Design review of a minibinder against a Psychroflexus sporulation related domain-containing protein

The target was a sporulation related domain-containing protein from Psychroflexus, possibly a single domain of it.

Target sequence: MKFKLLTIVLIGFNFCFSQHKIEGEKLKLTEDLLNLKAELVKSYQLKSTYRIQLFSGSLDAAQVTENNYMDSELDYKGFIHYEAPNYKFWVGNFKTRLEADRAYLEIREFFPNALVFRPGR

Starting binder sequence: NDEEELLEEMGFYDLDDILNDVLFMLKLEKEGKDISEDKERFRKRFSGFSYKKPKEEVRKFVKEKGYDVDEEFIELLESFYEKLDKLVDLILNN

The predicted pose of the binder on its target:
């Protein structure tokens, strides 16, 4: 009994120490990468965010999509975007693909043909 | 100079996308949220991508294409690859 309890405590202590070291490494690497990025792209602009397209086609059909989207009560802001010759209905403004993917999983339950994309790429 | 074109040819914009996704996962993890599905989607999206570029591979590419960039820029880019690979490994496997 006491030997097994002491062994469990020693194993638990080593896990805590290892987890703290890993957390420290993540923080240091994050700081280094952000500094390196700033130096590498000093004079360049990085590009647009991700959006979710629900429709592309005629203005009337885009407006029907907009009305259906309003009825879904989803929390992401949507708008109609003209890109000749089509009118598109776009939703959201996401900095990362994973953030967009989380929103997409919610949206696709109402709009199965939704598409995550990055404008201008 | 050729810095922007080198970044494009090396796929740096894809590396920046990877960094942004990793930072998003780190934020959620610090908030105590479950990121298991985020990790799986990340793995799937980047399963064929290599974050590892040996120093000689980057320099070989610069030489073969004739990019006009200085040694300091090459070193920054190589360090970025190395550190990103380490960070990705830490978040995916811990």
């Amino acid at each position: 009994m006491k030997f097994k309890l002491l062994t469990i405590v020693l194993i638990g202590f080593n896990f805590c120490f290892s987890q703290h070291k890993i957390e420290g490494e993540k923080l240091k690497l994050t700081e280094d990468l952000l500094n390196l990025k700033a130096e590498l792209v000093k004079s360049y602009q990085l590009k647009s965010t991700y959006r979710i397209q629900l429709f592309s086609g005629s203005l009337d059909a885009a407006q029907v999509t907009e009305n259906n989207y309003m009825d879904s009560e989803l929390d992401y802001k949507g708008f109609i975007h003209y890109e000749a010759p089509n009118y598109k209905f776009w939703v959201g403004n996401f900095k990362t693909r994973l953030e967009a993917d989380r929103a997409y999983l919610e949206i696709r339950e109402f709009f199965p043909n939704a598409l995550v994309f990055r404008p201008g790429r | 100079n050729d810095e922007e074109e080198l970044l494009e040819e090396m796929g740096f914009y894809d590396l920046d996308d990877i960094l942004n996704d990793v930072l998003f996962m780190l934020k959620l993890e610090k908030e105590g949220k479950d990121i298991s599905e985020d990790k799986e989607r990340f793995r799937k999206r980047f399963s064929g991508f290599s974050y590892k570029k040996p120093k000689e591979e980057v320099r070989k590419f610069v030489k073969e294409k004739g990019y006009d960039v200085d040694e300091e820029f090459i070193e920054l880019l190589e360090s970025f690859y190395e550190k990103l690979d380490k960070l990705v490994d830490l978040i995916l496997n811990n």

None of these binders was made or tested, so every structure and binding effect here is a prediction.

The first variant was D16N/L76A/V88T. Binder D16 had formed a salt bridge with target K37 and touched L46, binder L76 had rested against the target's L36, E39 and L40, and V88 had no steady contact. The predicted call was no difference. N16 hydrogen-bonded to K37 and A76 kept only L40, suggesting some tolerance at both positions. The starting binder remained the working design.

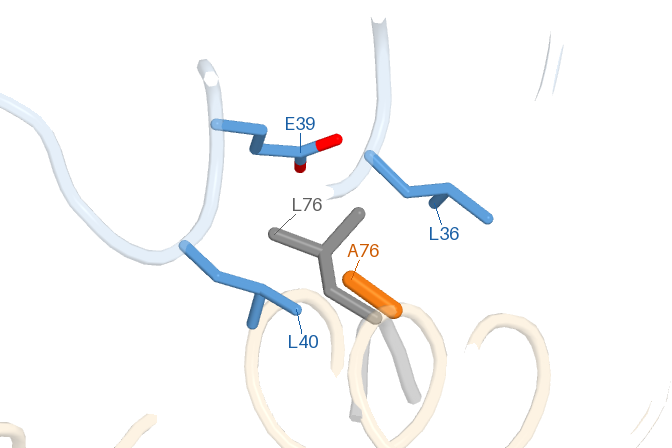
L76A beside target L36, E39 and L40, with the old side chain gray, the new one orange and target residues blue. The close-ups each come from a single predicted structure, whose polar contacts are dashed; some don't hold up in repeat predictions, and the text doesn't count them.

D16E/N20L/L76E/F80E changed D16 and L76 along with N20, which grazed target K37, K95 and T96, and F80, which lay against target L33, L36, K37 and L40. It yielded a binder predicted to grip far less firmly than the working design. No reliable binding arrangement emerged, plausibly because two new acids faced a leucine-rich surface.

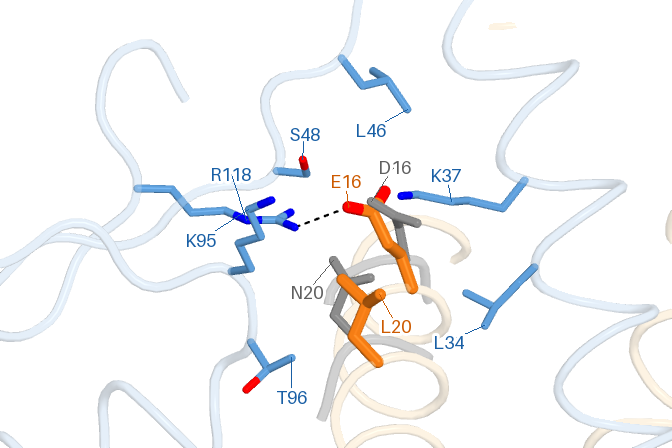
D16E and N20L with target residues including K37, L46 and K95.

D70P/L76K altered a loop residue with no steady contact and the leucine against target L36, E39 and L40. The predicted effect on binding was neutral, and it was not kept. K76 retained all three neighbors and formed a salt bridge with E39, so lysine's long chain apparently could stand in for leucine.

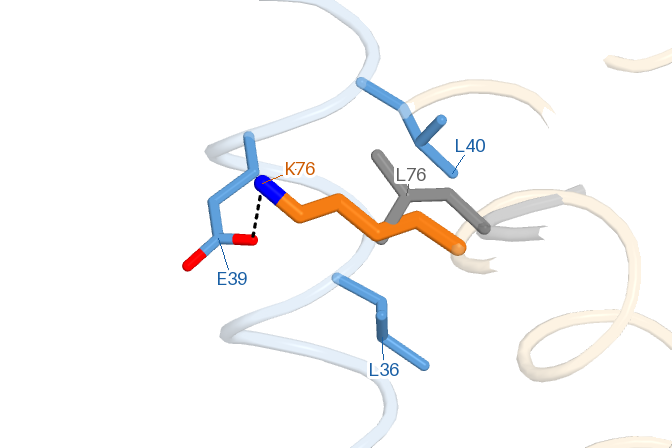
L76K with target L36, E39 and L40.

In Y13G/F24Y/I91V, binder Y13 had touched target L46, F24 had lain against target T96, L98, E99 and R102, and I91 had grazed target K26. The binder was now predicted to bind more readily and became the working design. Y24 kept the same neighbors, G13 made only glancing contact, and binder E4 and E8 gained hydrogen bonds to target S43 and Y44. Removing the bulky Y13 may have let the first helix settle, though no change was isolated.

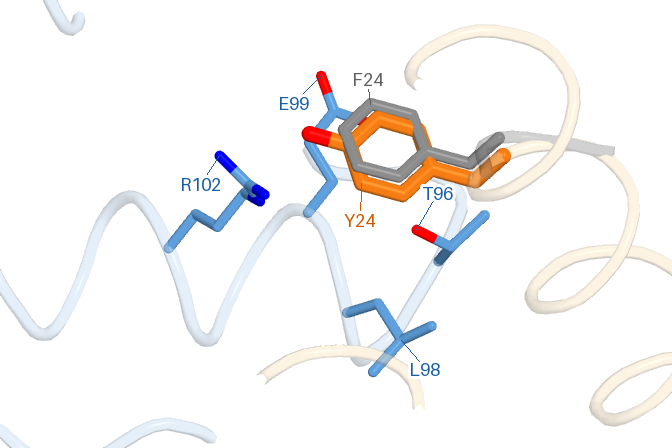
F24Y with target T96, L98, E99 and R102.

G11N/F12I changed a loop glycine with no steady contact and a phenylalanine touching target L40, V41, Y44 and L46. The computed call was better, and both changes were carried forward. I12 touched only Y44, binder E4 regained contact with that ring, and N11 stayed clear of the target. The contacts did not explain the gain.

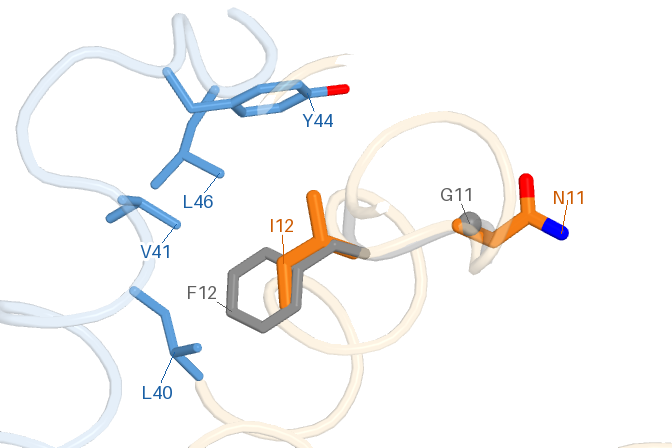
F12I and G11N with target L40, V41, Y44 and L46.

D16N/S47P/L76A replaced the aspartate paired with target K37, a loop serine away from the interface, and the leucine against target L36 and L40. The resulting binder was expected to grip less firmly than the working design. N16 hydrogen-bonded to K37, and A76 lost L36. Reduced packing may have mattered, although D16N and L76A had been tolerated in the first variant.

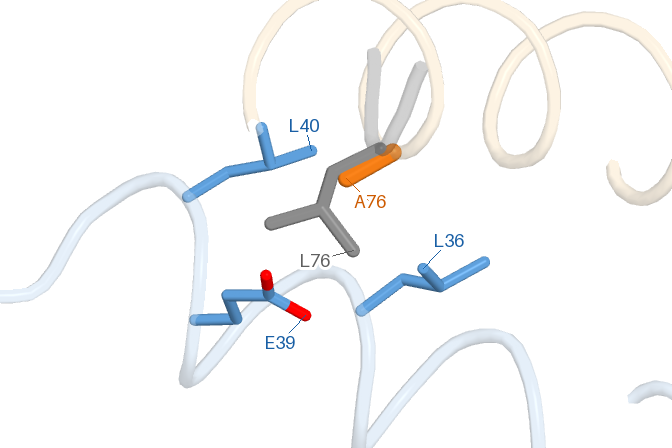
L76A with target L36, E39 and L40.

L26F/I35V changed binder L26, which touched target K26, and binder I35, which grazed target R102. The modelled effect was strongly negative. Both contacts persisted, but salt bridges from binder E29 to target K26 and binder D17 to target K47 disappeared. The larger ring may have disturbed K26, though the contacts hardly accounted for so large a drop.

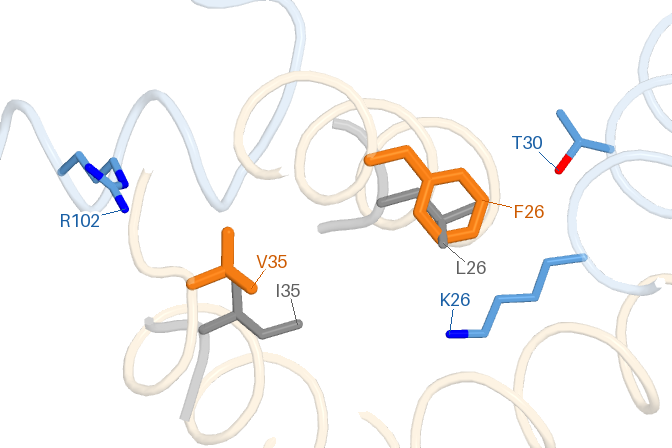
L26F and I35V with target K26, T30 and R102.

In I12P/F80L/L84Q, binder I12 had touched target Y44, F80 had covered target L33, L36, K37 and L40, and L84 had met L33. The binder was predicted to bind much less readily. It shifted position, P12 lost contact, and L80 and Q84 only brushed the target. Smaller or polar side chains probably covered the leucines poorly, and proline may have distorted the second helix.

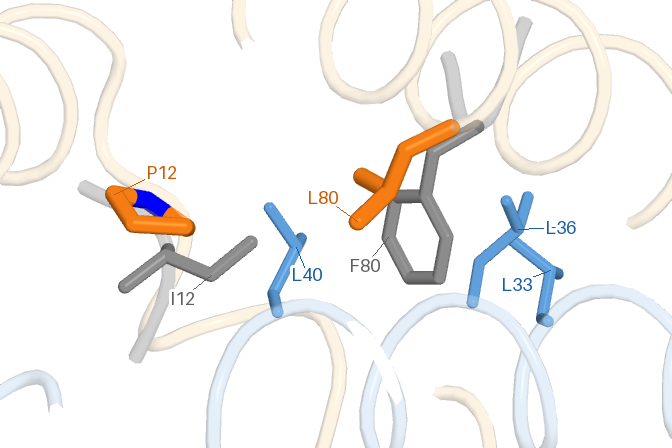
F80L and I12P with target L33, L36 and L40, the old binder overlaid on the new pose.

L7I/D21E/Y24E changed binder L7, against target Y44; D21, which touched target L98 and hydrogen-bonded to the backbone of R97 and L98; and Y24, against target T96, L98, E99 and R102. The predicted call was far worse. The binder moved, and none of the new residues held a contact. Replacing a ring with an acid near L98 and E99 was one likely cause.

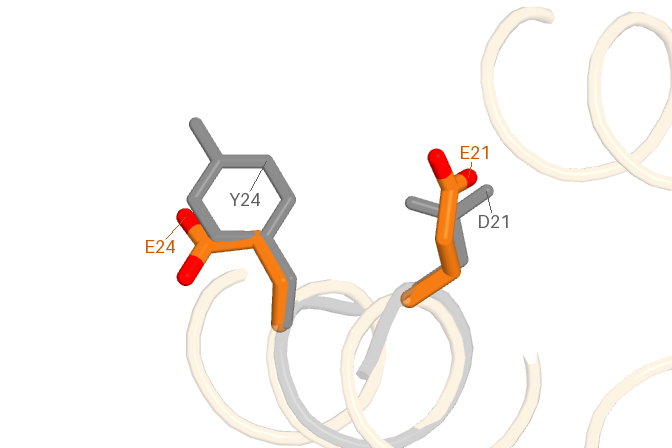
Y24E and D21E, with the old binder overlaid on the new pose and no target residue close enough to draw.

G13I/N94F enlarged binder G13, which grazed target K47, and the terminal N94, which touched target I22. It gave a binder predicted to grip much less firmly. F94 kept I22, while I13 touched target V41 and Y44 and made a backbone hydrogen bond to K37. Binder L7 and I12 lost Y44, suggesting that the added bulk displaced existing contacts.

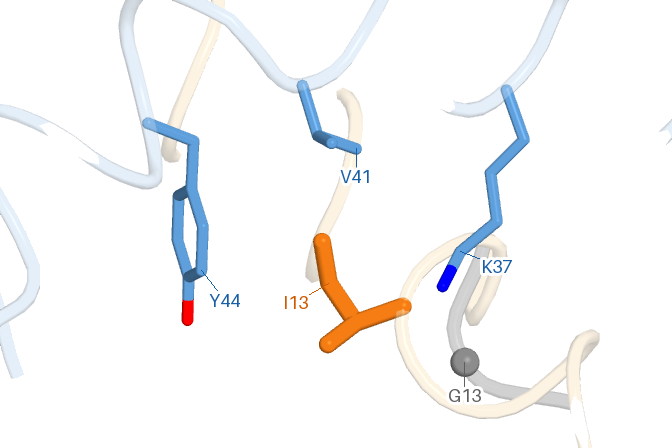
G13I with target K37, V41 and Y44, the old binder overlaid on the new pose.

In R45E/L76F, binder R45 had hydrogen-bonded to target Y50 and lain against R97, near the likewise positive R118, while L76 touched target L36 and L40. The computed effect was strongly negative. E45 made no steady contact, and F76 kept its neighbors while binder F73 and L77 lost L40. Arginine's reach may have outweighed charge repulsion, or the new ring may have crowded the helix.

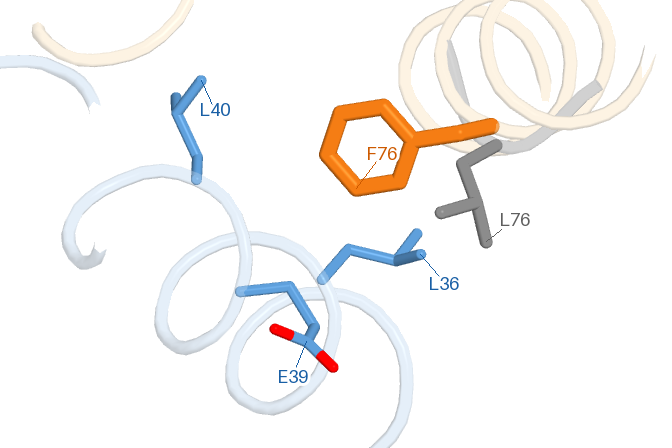
L76F with target L36, E39 and L40.

E8A/D17Y/D21Q replaced three binder acids: E8, hydrogen-bonded to target Y44; D17, paired with target K47 and R118; and D21, bonded to the target backbone at R97 and L98. The binder was expected to bind far less readily. It shifted and all three positions lost contact, suggesting that these polar links had helped locate it.

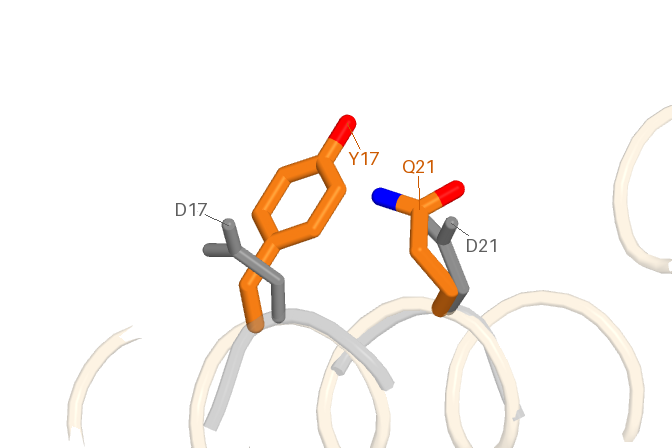
D17Y and D21Q, with the old binder overlaid on the new pose and no target residue within drawing range.

D16N/N20E/S47P/F61V changed binder D16, paired with target K37 and touching L46; N20, which grazed target K37, K95 and T96; and two residues without steady contact. The predicted call was better, and this became the working design. E20 formed a salt bridge with K37 while N16 hydrogen-bonded to it, although binder D21 lost its backbone bonds. D16N and S47P had already appeared in a weaker variant, so E20 was a plausible contributor, but F61V and the retained L76 also differed.

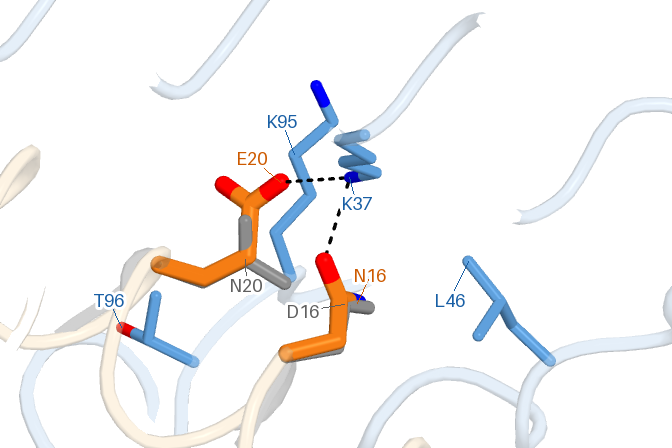
D16N and N20E with target K37, L46, K95 and T96.

In E8V/M25F/D38L, binder E8 had hydrogen-bonded to target Y44, M25 and D38 had touched target L98, and D38 had also paired with target R102. The modelled grip was much weaker than the working design's. The binder moved, and all three positions lost contact. Hydrophobic side chains could not supply the polar links, which may explain the shift.

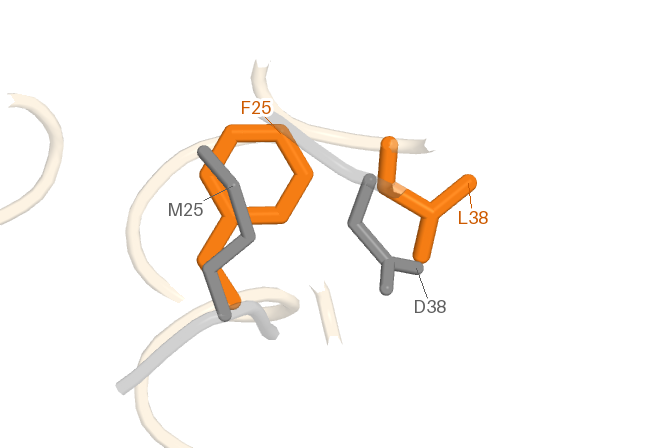
D38L and M25F, with the old binder overlaid on the new pose and no target residue near enough to show.

D14E/L23A/F80W changed binder D14, paired with target K47; L23, against target T30; and F80, over target L33, L36, K37 and L40. The predicted effect was strongly negative. E14 lost the salt bridge and A23 only skimmed T30. W80 hydrogen-bonded to the L33 backbone, but binder L76 lost target L36, perhaps crowded out by the larger ring.

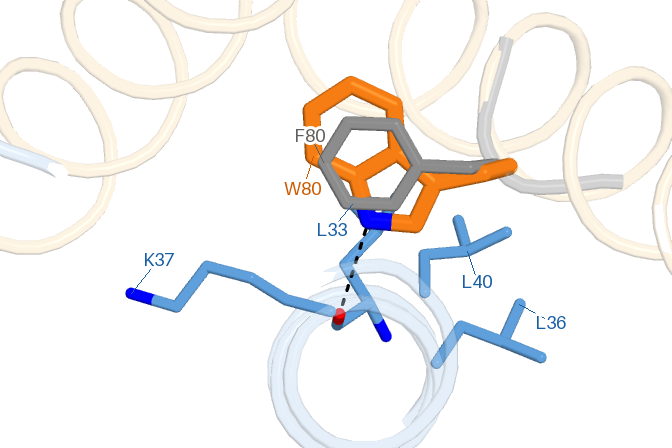
F80W with target L33, L36, K37 and L40.

In E4M/E8F/R41H, binder E4 had touched target Y44, E8 had hydrogen-bonded to it, and R41 had lain against target D101. The binder was predicted to bind much less readily. All three replacements made only glancing contact, and binder D38 lost target L98. Phenylalanine could not preserve the hydrogen bond, and histidine was probably too short to replace arginine.

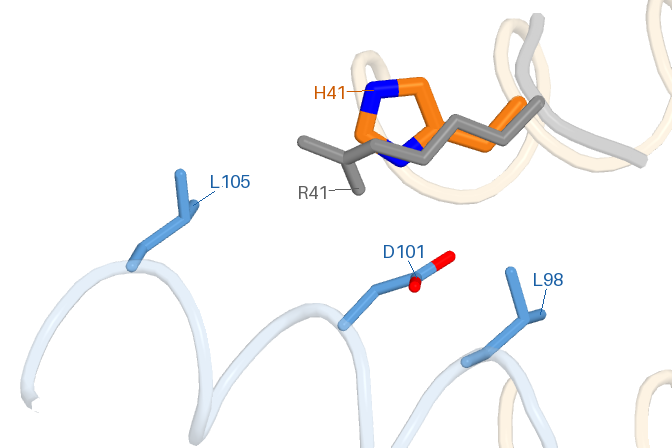
R41H with target L98, D101 and L105.

D21E/R45E/N94D changed binder residues touching target L98, R97 and I22, respectively. The computed call was far worse. D94 gained a salt bridge with target K26, but E21 and E45 made no steady contact, and binder D14 and D17 lost target K47. Both glutamates had featured in earlier losses, suggesting a poor fit, though neither was tried alone.

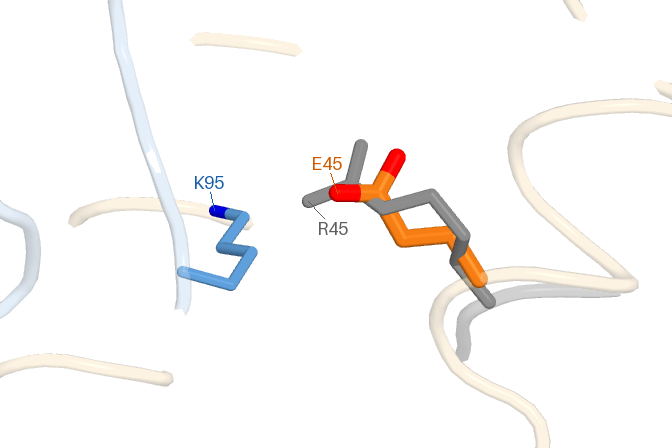
R45E with target K95, the old binder overlaid on the new pose.

The best design carried G11N/F12I/Y13G/D16N/N20E/F24Y/S47P/F61V/I91V. It had a confidently modelled interface and was predicted to bind far better than the starting binder.

Final binder sequence: NDEEELLEEMNIGDLNDILEDVLYMLKLEKEGKDISEDKERFRKRFPGFSYKKPKEEVRKVVKEKGYDVDEEFIELLESFYEKLDKLVDLVLNN

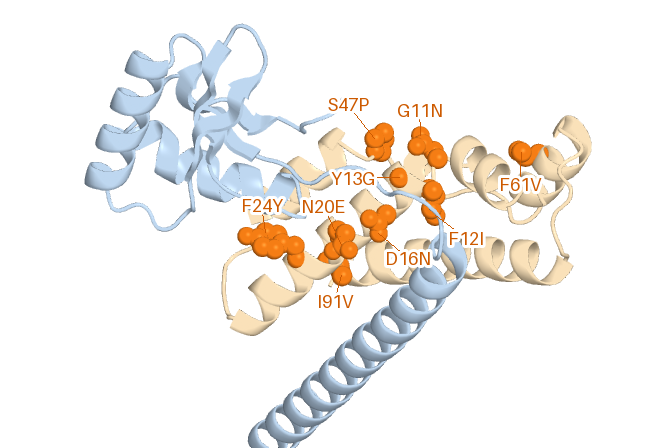
The final complex, with the target pale blue, the binder pale orange and changed side chains as orange spheres.

Every variant combined changes, so individual preferences remained inferences. The predictions favored hydrophobic cover for target L29, L33, L36 and L40, supplied by binder F73, L76, L77, F80, L84 and L87. Phenylalanine suited position 80, while 76 was more tolerant. Around target L98 and R102, they favored an aromatic ring at binder 24 alongside M25, D21 and D38, with long arginines at 41 and 45.

The predictions also favored binder acids at 14, 17 and 20 facing target K47, R118 and K37, with N16 sharing K37. Target Y44 was best served by binder E4, L7 and I12 and a hydrogen bond from E8, with glycine leaving room at 13. They disfavored variants that put charge or polarity at 80 or 84, added bulk at 26, placed glutamate at 21 or 45, or traded the interface acids for hydrophobic residues.